# Fitting a nanobody to a helical face of a response regulator

How does a binder grip a surface where oily side chains, which favor burial, sit beside charged ones, which need water or a polar partner? That is the problem at this mostly helical site on a Halobacteria response regulator, described as containing CheY-like receiver, AAA-type ATPase and DNA-binding domains. The sequence here may cover just one domain.

Target: MATSSIDEPRVLIVDDEEPIADLYQHHLSDSYDVRKGYGGEEALEKVDETVDVVLLDRRMPDLSGDEVLTRIRAKDFDCRVVMVTAVNPEADIVEMPFDDYLNKPVEKDTLLDAVAHQLTVRSTARRFRN

Starting nanobody: EVQLVESGGGLVQPGGSLRLSCAASGFTISDYVMAWFRQAPGKEREGVSGIIVSDGNTYYADSVKGRFTISSDNAKNTVYLQMNSLRPEDTAVYYCARFDKDDYYNPDDDDYGYWGKGTLVTVSS

Predicted starting complex, target first:
């Protein structure tokens, strides 16, 4: 039985601003299997064990990215979470369990490099799990 | 020509320490993931420790966490494994390996890595 995990790493983009999510999808689609959520509740519906990287907007009207991150970590998924935000990080964001963070606006090459780095980190970590 | 040359193996008592070296030539280690694997007699090869040299992120098997430390010296193009509090179950041939950063496939397939010849570590009273 064929599975989608053989073809490309899967990236979930979460941003309530649809033009931004669409732009990121356009940047990433040549390299990755891209899935989109336009809010925090939709993110939680679409995240599962097949998602390798989540690009997560911090400020969303239904559930904040901070709340979504907390719930993703409670489910113990093996995905990397990159917070994407328009504001400079404060000391409290540094203590949250995200894997990386990017300031908006994010250029194409910066986005590609951040995703590739997180995939390298995750694949490397997997080589040393018992 | 790409080469990985391990050294520093030997016989050591339980509780002792050894430092393994992996001298790389033919490529720049900072462009790669560098790793140590080991194979005990009659067992499959298993991952011990890894480092993404460019950013310094390190990885350890649960069985060696807190006892082993991987590091790199980019000027010498060399990766090290400091092994402390050695136990008899650490007895194995230790291999240095190189992996491409964009290799996201199943890590059990060692055909994708470049491997040294190994150095024997024996932990025995």
């Amino acid at each position: 039985m064929a599975t989608s995990s053989i073809d490309e790493p899967r990236v979930l983009i979460v941003d309530d601003e649809e033009p931004i999510a669409d732009l990121y999808q356009h940047h990433l689609s040549d390299s990755y299997d891209v899935r989109k959520g336009y809010g925090g509740e939709e993110a939680l519906e679409k995240v599962d064990e097949t998602v390798d990287v989540v690009l997560l907007d911090r400020r969303m009207p239904d559930l904040s990215g901070d709340e979504v991150l907390t719930r993703i970590r409670a489910k113990d998924f093996d995905c990397r979470v990159v917070m994407v935000t328009a504001v400079n990080p404060e000391a409290d964001i540094v203590e949250m369990p995200f894997d990386d963070y990017l300031n908006k606006p994010v250029e194409k090459d910066t986005l590609l490099d951040a995703v590739a780095h997180q995939l390298t980190v995750r694949s490397t970590a997997r080589r040393f799990r018992n | 020509e790409v080469q990985l040359v391990e050294s520093g193996g030997g016989l050591v008592q339980p509780g002792g320490s050894l430092r393994l070296s992996c001298a790389a030539s033919g490529f720049t280690i900072s462009d790669y993931v560098m790793a140590w694997f080991r194979q005990a007699p009659g067992k499959e090869r298993e991952g011990v420790s890894g480092i993404i040299v460019s950013d310094g992120n390190t990885y350890y098997a649960d069985s060696v966490k807190g006892r082993f430390t991987i590091s790199s010296d980019n000027a010498k193009n060399t990766v090290y494994l400091q092994m402390n509090s050695l136990r008899p179950e650490d007895t194995a041939v230790y291999y240095c390996a190189r992996f491409d950063k964009d290799d996201y496939y199943n890590p059990d397939d060692d055909d994708y890595g470049y491997w040294g010849k190994g150095t024997l570590v024996t932990v025995s009273s």

All structures and binding outcomes here are computed, not measured. Residues are numbered sequentially along each chain, not by an antibody scheme. Each design modifies the working design, the best so far.

## CDR3 and the helical face

Does changing Tyr104 to Phe and Pro107 to Leu in the binder's CDR3 loop impair binding? Yes, predicted binding is impaired. Phe104 leaves target Pro9 for Ala116, Thr120 and Ser123, keeping Leu119, while Leu107 trades target Arg126 for Thr120 and Ser123. The salt bridge to target Arg127 passes from binder Asp103 to Asp110, suggesting a less favorable seating of the loop.

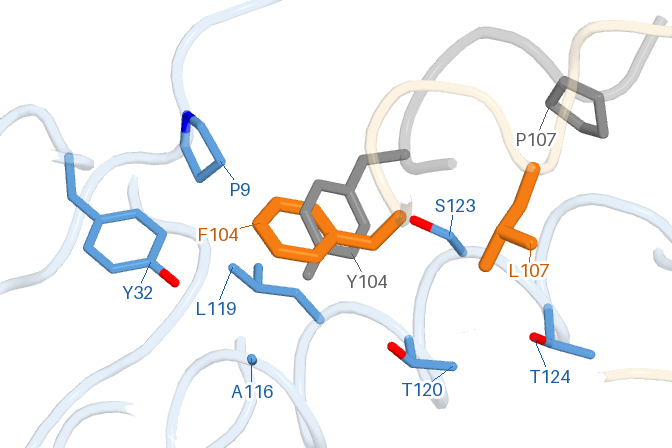
Tyr104 to Phe and Pro107 to Leu near target Pro9, Leu119 and Ser123, with old side chains gray, new ones orange and target residues blue. Throughout, dashed lines are the polar contacts of just the one model drawn; some don't hold up in repeat predictions, and the text doesn't count them.

Does changing Pro107 to Ser and Asp109 to Asn give better affinity? Yes, predicted affinity is better, and both replacements enter the working design. Ser107 rests against target Arg126 as proline does, and position 109 has no lasting contact either way. The contacts do not explain the gain.

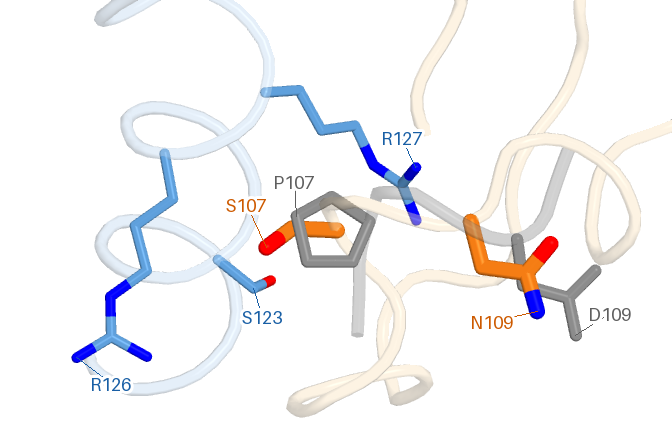
Pro107 to Ser and Asp109 to Asn, with target Ser123, Arg126 and Arg127.

## Around target Val121 and Phe128

Would you expect Asn57 to Gly in CDR2, with Phe99 to Asn in CDR3, to destabilize the complex? Yes, it is likely much less stable, with no reliable binding arrangement predicted. Asn57 only grazes target His117 and Val121, whereas Phe99 lies against Arg127. Losing that ring or loosening CDR2 with glycine could be responsible.

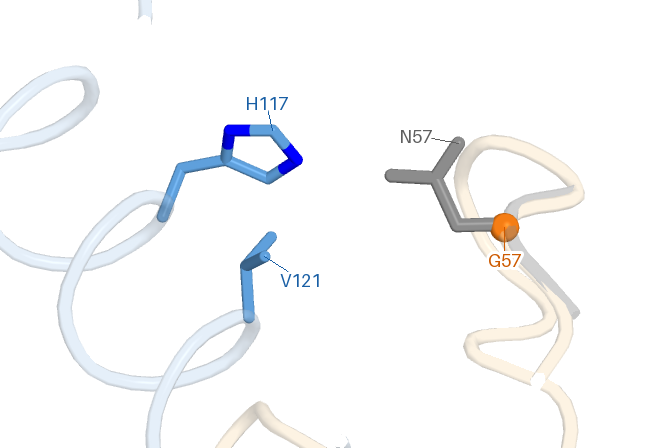
Asn57 to Gly, overlaid on the earlier pose near target His117 and Val121.

Does changing Val33 to Leu in CDR1 and Tyr59 to Phe in CDR2 impair binding? Yes, predicted binding suffers greatly. Leu33 presses on target Thr124, which valine only brushes, and Phe59 adds target Val121 to tyrosine's Thr124, Ala125 and Phe128. However, binder Ile52 loses target Thr124 and framework Phe37 loses target Phe128. The larger leucine may crowd its neighbors.

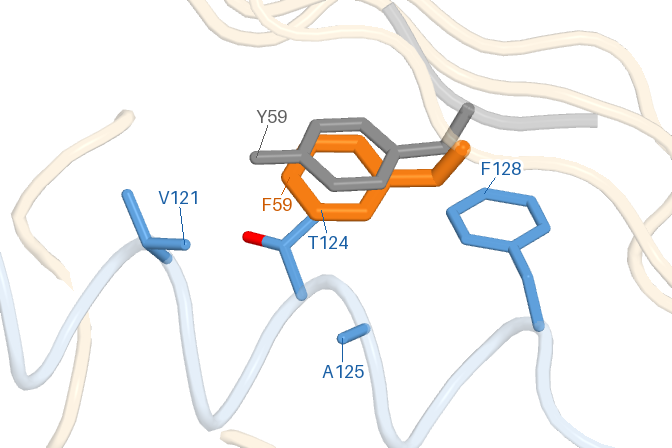
Tyr59 to Phe beside target Val121, Thr124, Ala125 and Phe128.

Does changing Tyr59 to Lys and CDR3's Tyr105 to Asn give better affinity? No, predicted affinity is far poorer, and the binder's placement is uncertain. Lysine puts charge where a ring covers target Ala125 and Phe128. Asparagine replaces a ring that touches target Asp7 and Pro9 and hydrogen-bonds to Asp52. Either change could be costly.

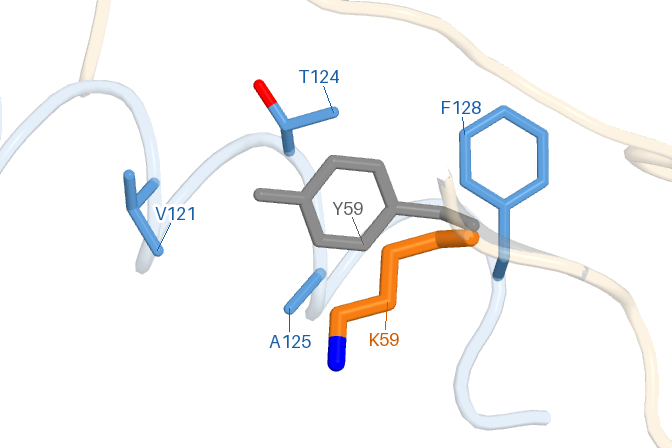
Tyr59 to Lys, overlaid on the earlier pose near target Ala125 and Phe128.

## The Pro9 and Phe128 patches of the target

Would you expect CDR2's Ile52 to Asn, with Tyr104 to Phe, to destabilize the complex? Yes, severe destabilization is predicted, and no convincing arrangement emerges. Ile52 covers target Thr120, Val121 and Thr124, whose methyl groups probably suit a polar amide poorly. Tyr104, against target Pro9 and Leu119, also loses its hydroxyl.

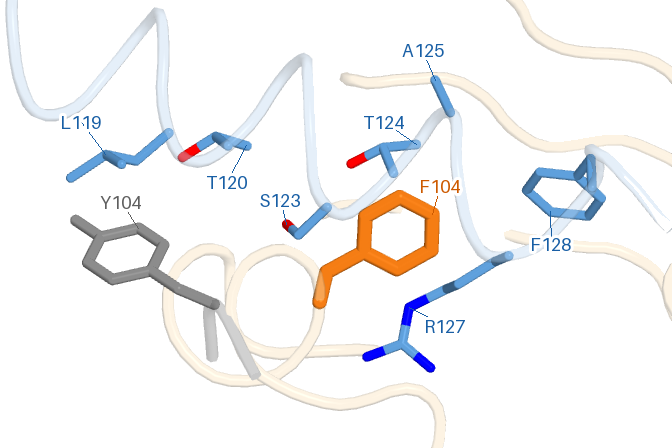
Tyr104 to Phe, overlaid on the earlier pose with target Leu119, Ser123 and Arg127.

Does changing Asp102 to Glu and Tyr105 to Phe in CDR3 impair binding? Yes, modelled binding weakens. Glu102 just reaches target Thr120, where aspartate has no steady partner. Phe105 keeps target Asp7 but loses Pro9 and, lacking a hydroxyl, the hydrogen bond to Asp52, which may explain the decline.

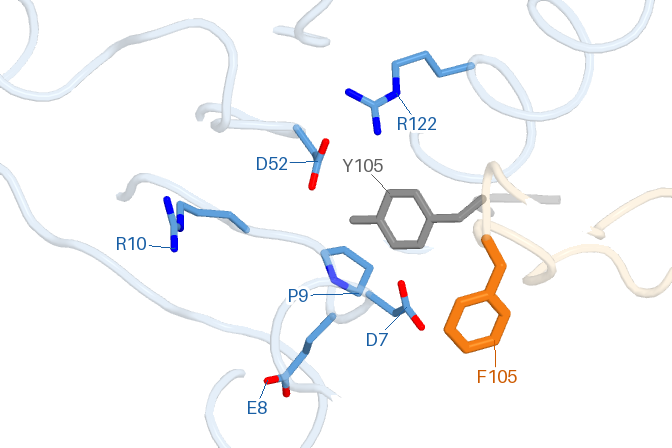
Tyr105 to Phe near target Asp7, Pro9 and Asp52.

Does changing Tyr59 to Phe and CDR3's Asn106 to Gln give better affinity? Yes, computed affinity improves, and both replacements are kept. Phe59 again adds target Val121, and the longer Gln106 lies against target Arg127, which asparagine hardly reaches. Binder Phe37 again loses target Phe128, so the earlier setback with Phe59 more plausibly involves Leu33.

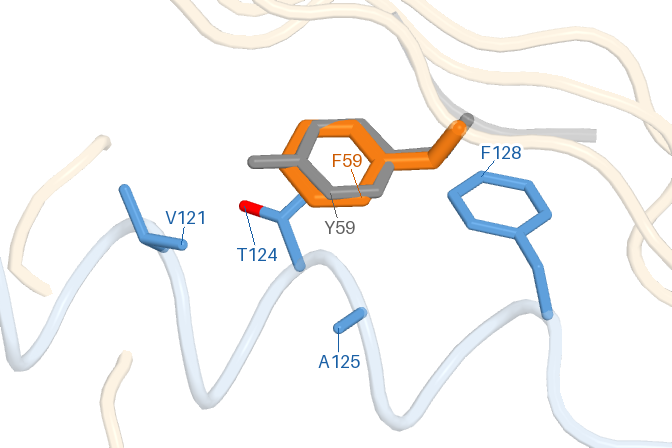
Tyr59 to Phe among target Val121, Thr124, Ala125 and Phe128.

Would you expect Phe59 to Leu and Tyr104 to His to destabilize the complex? Yes, it is likely far less stable. Leu59 gives up target Val121, while His104 retains target Pro9 and Leu119. Both side chains are smaller and may bury less nonpolar surface.

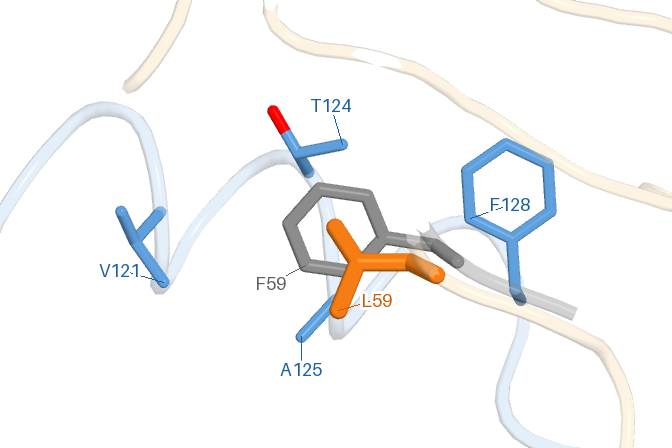
Phe59 to Leu beside target Val121 and Phe128.

Does changing Ile52 to Thr and Tyr105 to Trp impair binding? Yes, predicted binding is badly impaired, with no dependable placement. Threonine offers less hydrocarbon where Ile52 meets target Thr120 and Val121, and tryptophan may be too bulky where Tyr105 meets target Pro9.

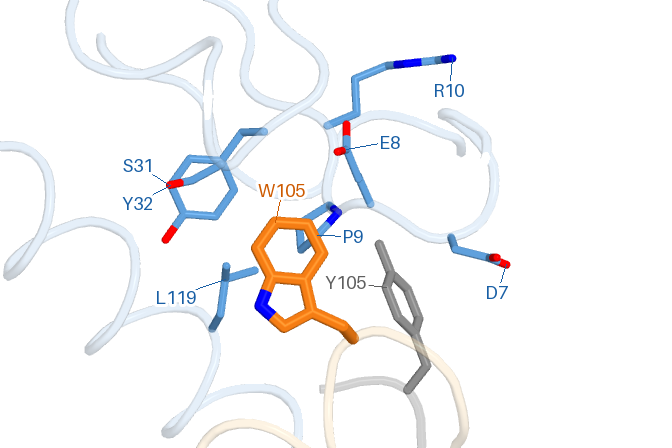
Tyr105 to Trp, overlaid on the earlier pose near target Asp7, Pro9 and Tyr32.

## Target Arg127 and the surrounding surface

Does changing Lys101 to Gln and Asp103 to His in CDR3 give better affinity? No, expected affinity is much poorer. Gln101 still touches target Thr120 but loses the backbone hydrogen bond. His103 only skims target Arg127, presumably because it lacks the negative charge behind aspartate's salt bridge.

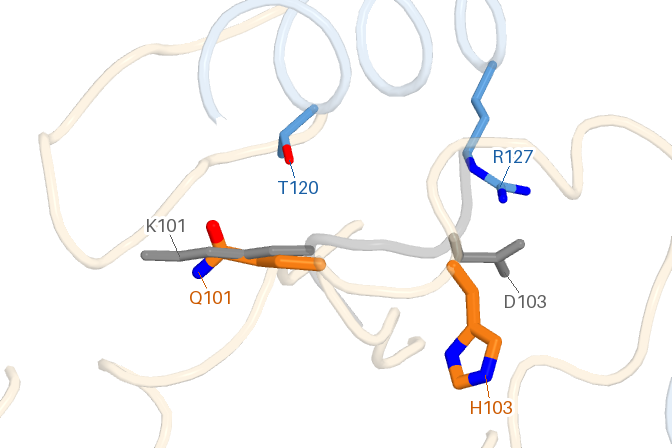
Lys101 to Gln and Asp103 to His, with target Thr120 and Arg127.

Would you expect Phe59 to Leu and Gln106 to Asp to destabilize the complex? Yes, a large loss of stability is predicted. Leu59 again loses target Val121, and the shorter Asp106 leaves target Arg127 despite their opposite charges. Binder Phe37 regains target Phe128 and binder Asp103 adds a backbone hydrogen bond to target Ser123, apparently without compensating.

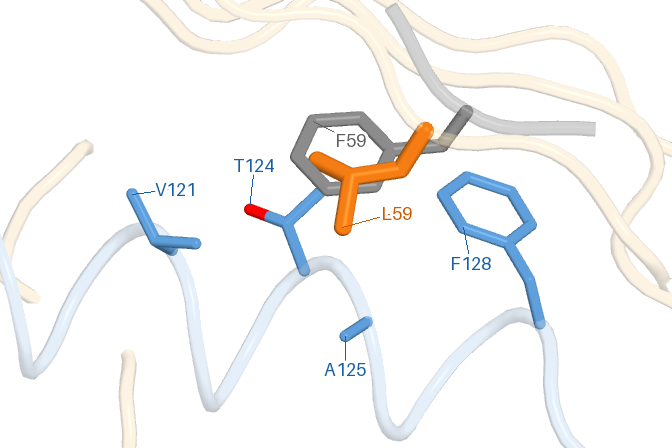
Phe59 to Leu near target Val121, Thr124, Ala125 and Phe128.

Does changing Asn57 to Arg and Tyr104 to Phe impair binding? Yes, predicted binding declines. Arg57 makes fuller contact with target Val121 but approaches target Arg80, a likely source of repulsion. Phe104 keeps target Pro9 and Leu119, though the missing hydroxyl may matter too.

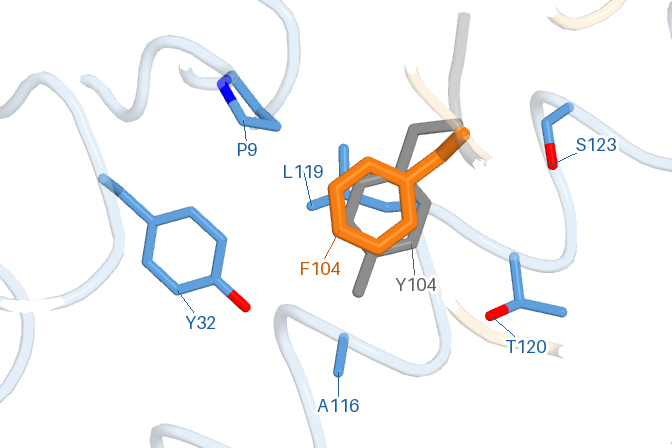
Tyr104 to Phe near target Pro9, Tyr32 and Leu119.

Does changing Asp103 to Glu and Tyr104 to Phe give better affinity? No, modelled affinity is far poorer. Glu103 loses the salt bridge to target Arg127, and Phe104 moves from target Pro9 and Leu119 to Ser123. Binder Tyr105 picks up target Leu119 and binder Phe37 regains target Phe128, suggesting a shifted interface.

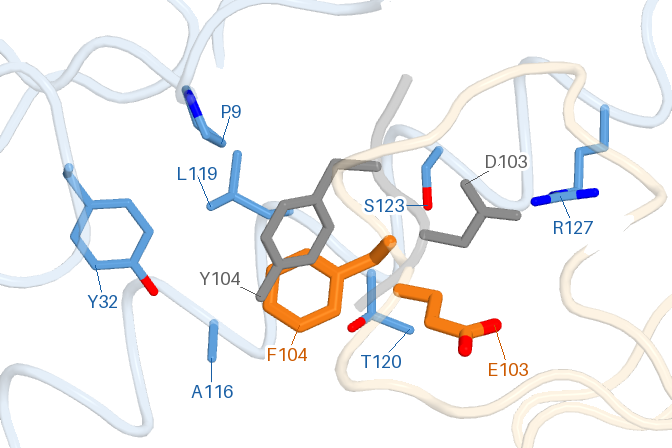
Tyr104 to Phe and Asp103 to Glu, with target Pro9, Leu119, Ser123 and Arg127.

Would you expect Asp103 to Glu and Tyr105 to Arg to destabilize the complex? No, stability likely stays about the same, and the working design is unchanged. Here Glu103 keeps the salt bridge to target Arg127, so glutamate can apparently serve in some settings. Arg105 holds target Pro9 and hydrogen-bonds to the Ser31 backbone, while binder Tyr104 adds target Thr120.

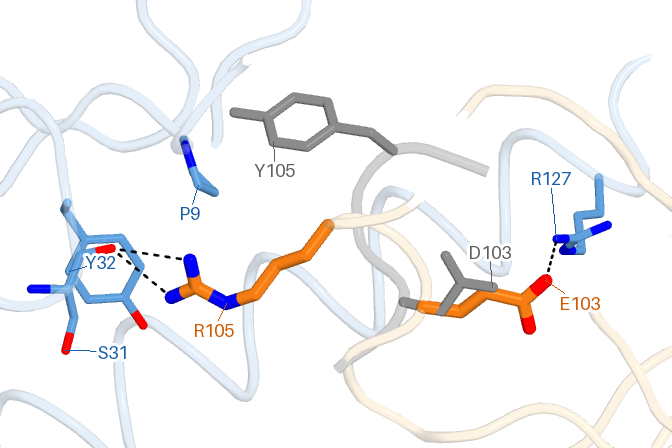
Tyr105 to Arg and Asp103 to Glu near target Pro9, Ser31 and Arg127, with the old binder overlaid on the new pose.

## From target Asp113 to Phe128

Does changing Lys101 to Gln and Tyr104 to Ile impair binding? Yes, predicted binding drops sharply. Gln101 moves from target Thr120 to Ala116, losing the backbone hydrogen bond. Ile104 leaves target Pro9 and Leu119 for Ser123, Thr124 and Arg127. CDR3 seems displaced, although binder Phe37 regains target Phe128.

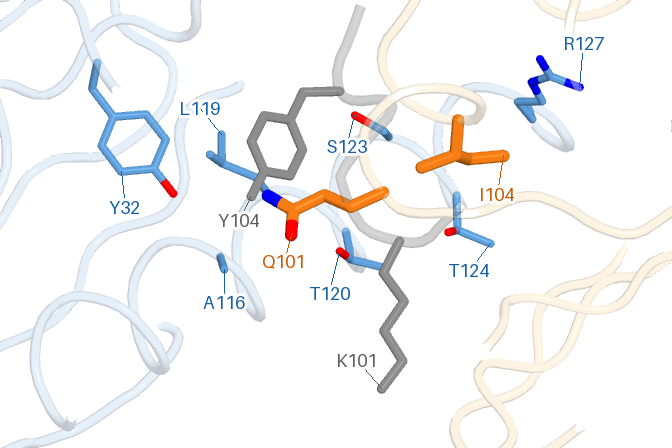
Tyr104 to Ile and Lys101 to Gln near target Ala116, Thr120 and Arg127, with the old binder overlaid on the new pose.

Does changing CDR2's Gly50 to Asp, with Tyr104 to Ile, give better affinity? No, predicted affinity is far poorer, and the binding geometry is unresolved. Gly50 lightly touches target Phe128, so aspartate may force bulk and charge against that ring. Tyr104's aromatic cover for target Pro9 and Leu119 also goes.

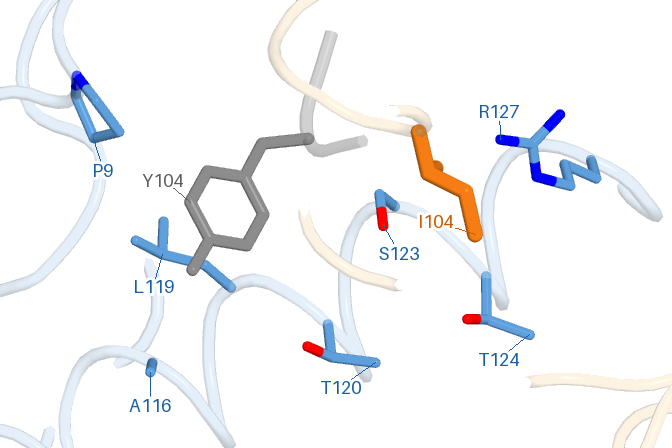
Tyr104 to Ile, overlaid on the earlier pose near target Pro9 and Leu119.

Would you expect Asp55 to Tyr in CDR2, with Tyr112 to Ser in CDR3, to destabilize the complex? No, it is likely stabilized, and both replacements are kept. Asp55 hydrogen-bonds to target His117, whereas Tyr55 lies against target His117 and Asp113 and hydrogen-bonds to the latter. Binder Asn57 takes over the bond to His117. Position 112 has no stable contact either way, making Tyr55 the likelier contributor, though it is not tested alone.

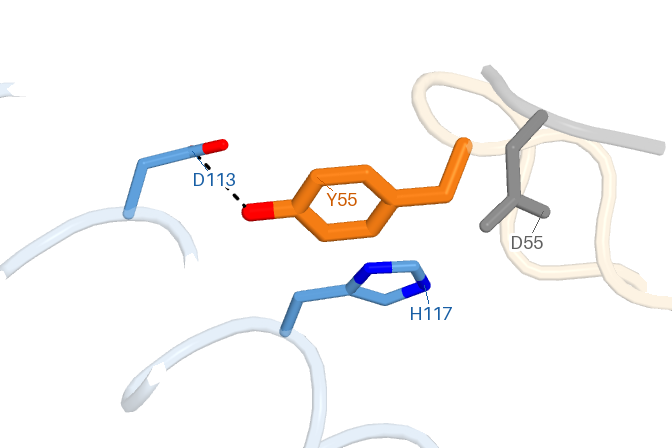
Asp55 to Tyr beside target Asp113 and His117.

## The whole interface

The best design combines Asp55 to Tyr, Tyr59 to Phe, Asn106 to Gln, Pro107 to Ser, Asp109 to Asn and Tyr112 to Ser. It is predicted to bind far better than the start, through a confidently modelled interface.

Final nanobody: EVQLVESGGGLVQPGGSLRLSCAASGFTISDYVMAWFRQAPGKEREGVSGIIVSYGNTFYADSVKGRFTISSDNAKNTVYLQMNSLRPEDTAVYYCARFDKDDYYQSDNDDSGYWGKGTLVTVSS

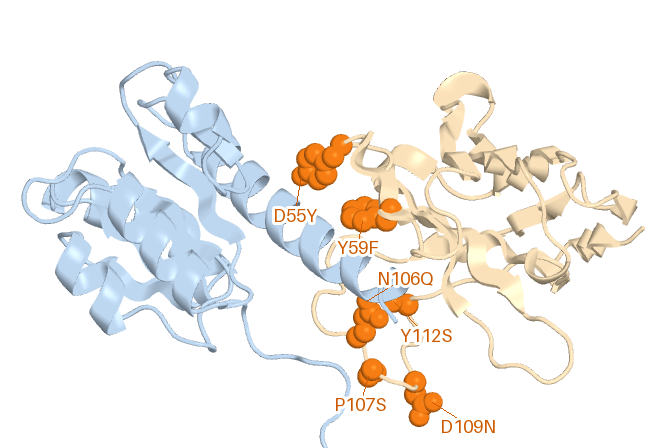
The final complex, with the target pale blue, the binder pale orange and side chains that differ from the start as orange spheres.

Because replacements come in pairs, preferences at single positions are inferences. The predictions favor a nonpolar center: binder Ile52 and Phe59 over the target helix from Thr120 to Phe128, with binder Ala35 and Phe37 also meeting Phe128. They favor Tyr104 against target Pro9 and Leu119, as every design replacing it fares worse.

Around these, they favor polar groups with enough reach: Tyr55 and Asn57 at target Asp113 and His117, Lys101 with its backbone bond to target Thr120, and an acid at 103 facing target Arg127 alongside binder Phe99 and Gln106. Position 105 appears to suit tyrosine or arginine, which can both pack and hydrogen-bond.

The predictions argue against smaller or more polar residues at binder positions 52, 59 and 99, added bulk at 33 or 50, and positive charge at 57 near target Arg80.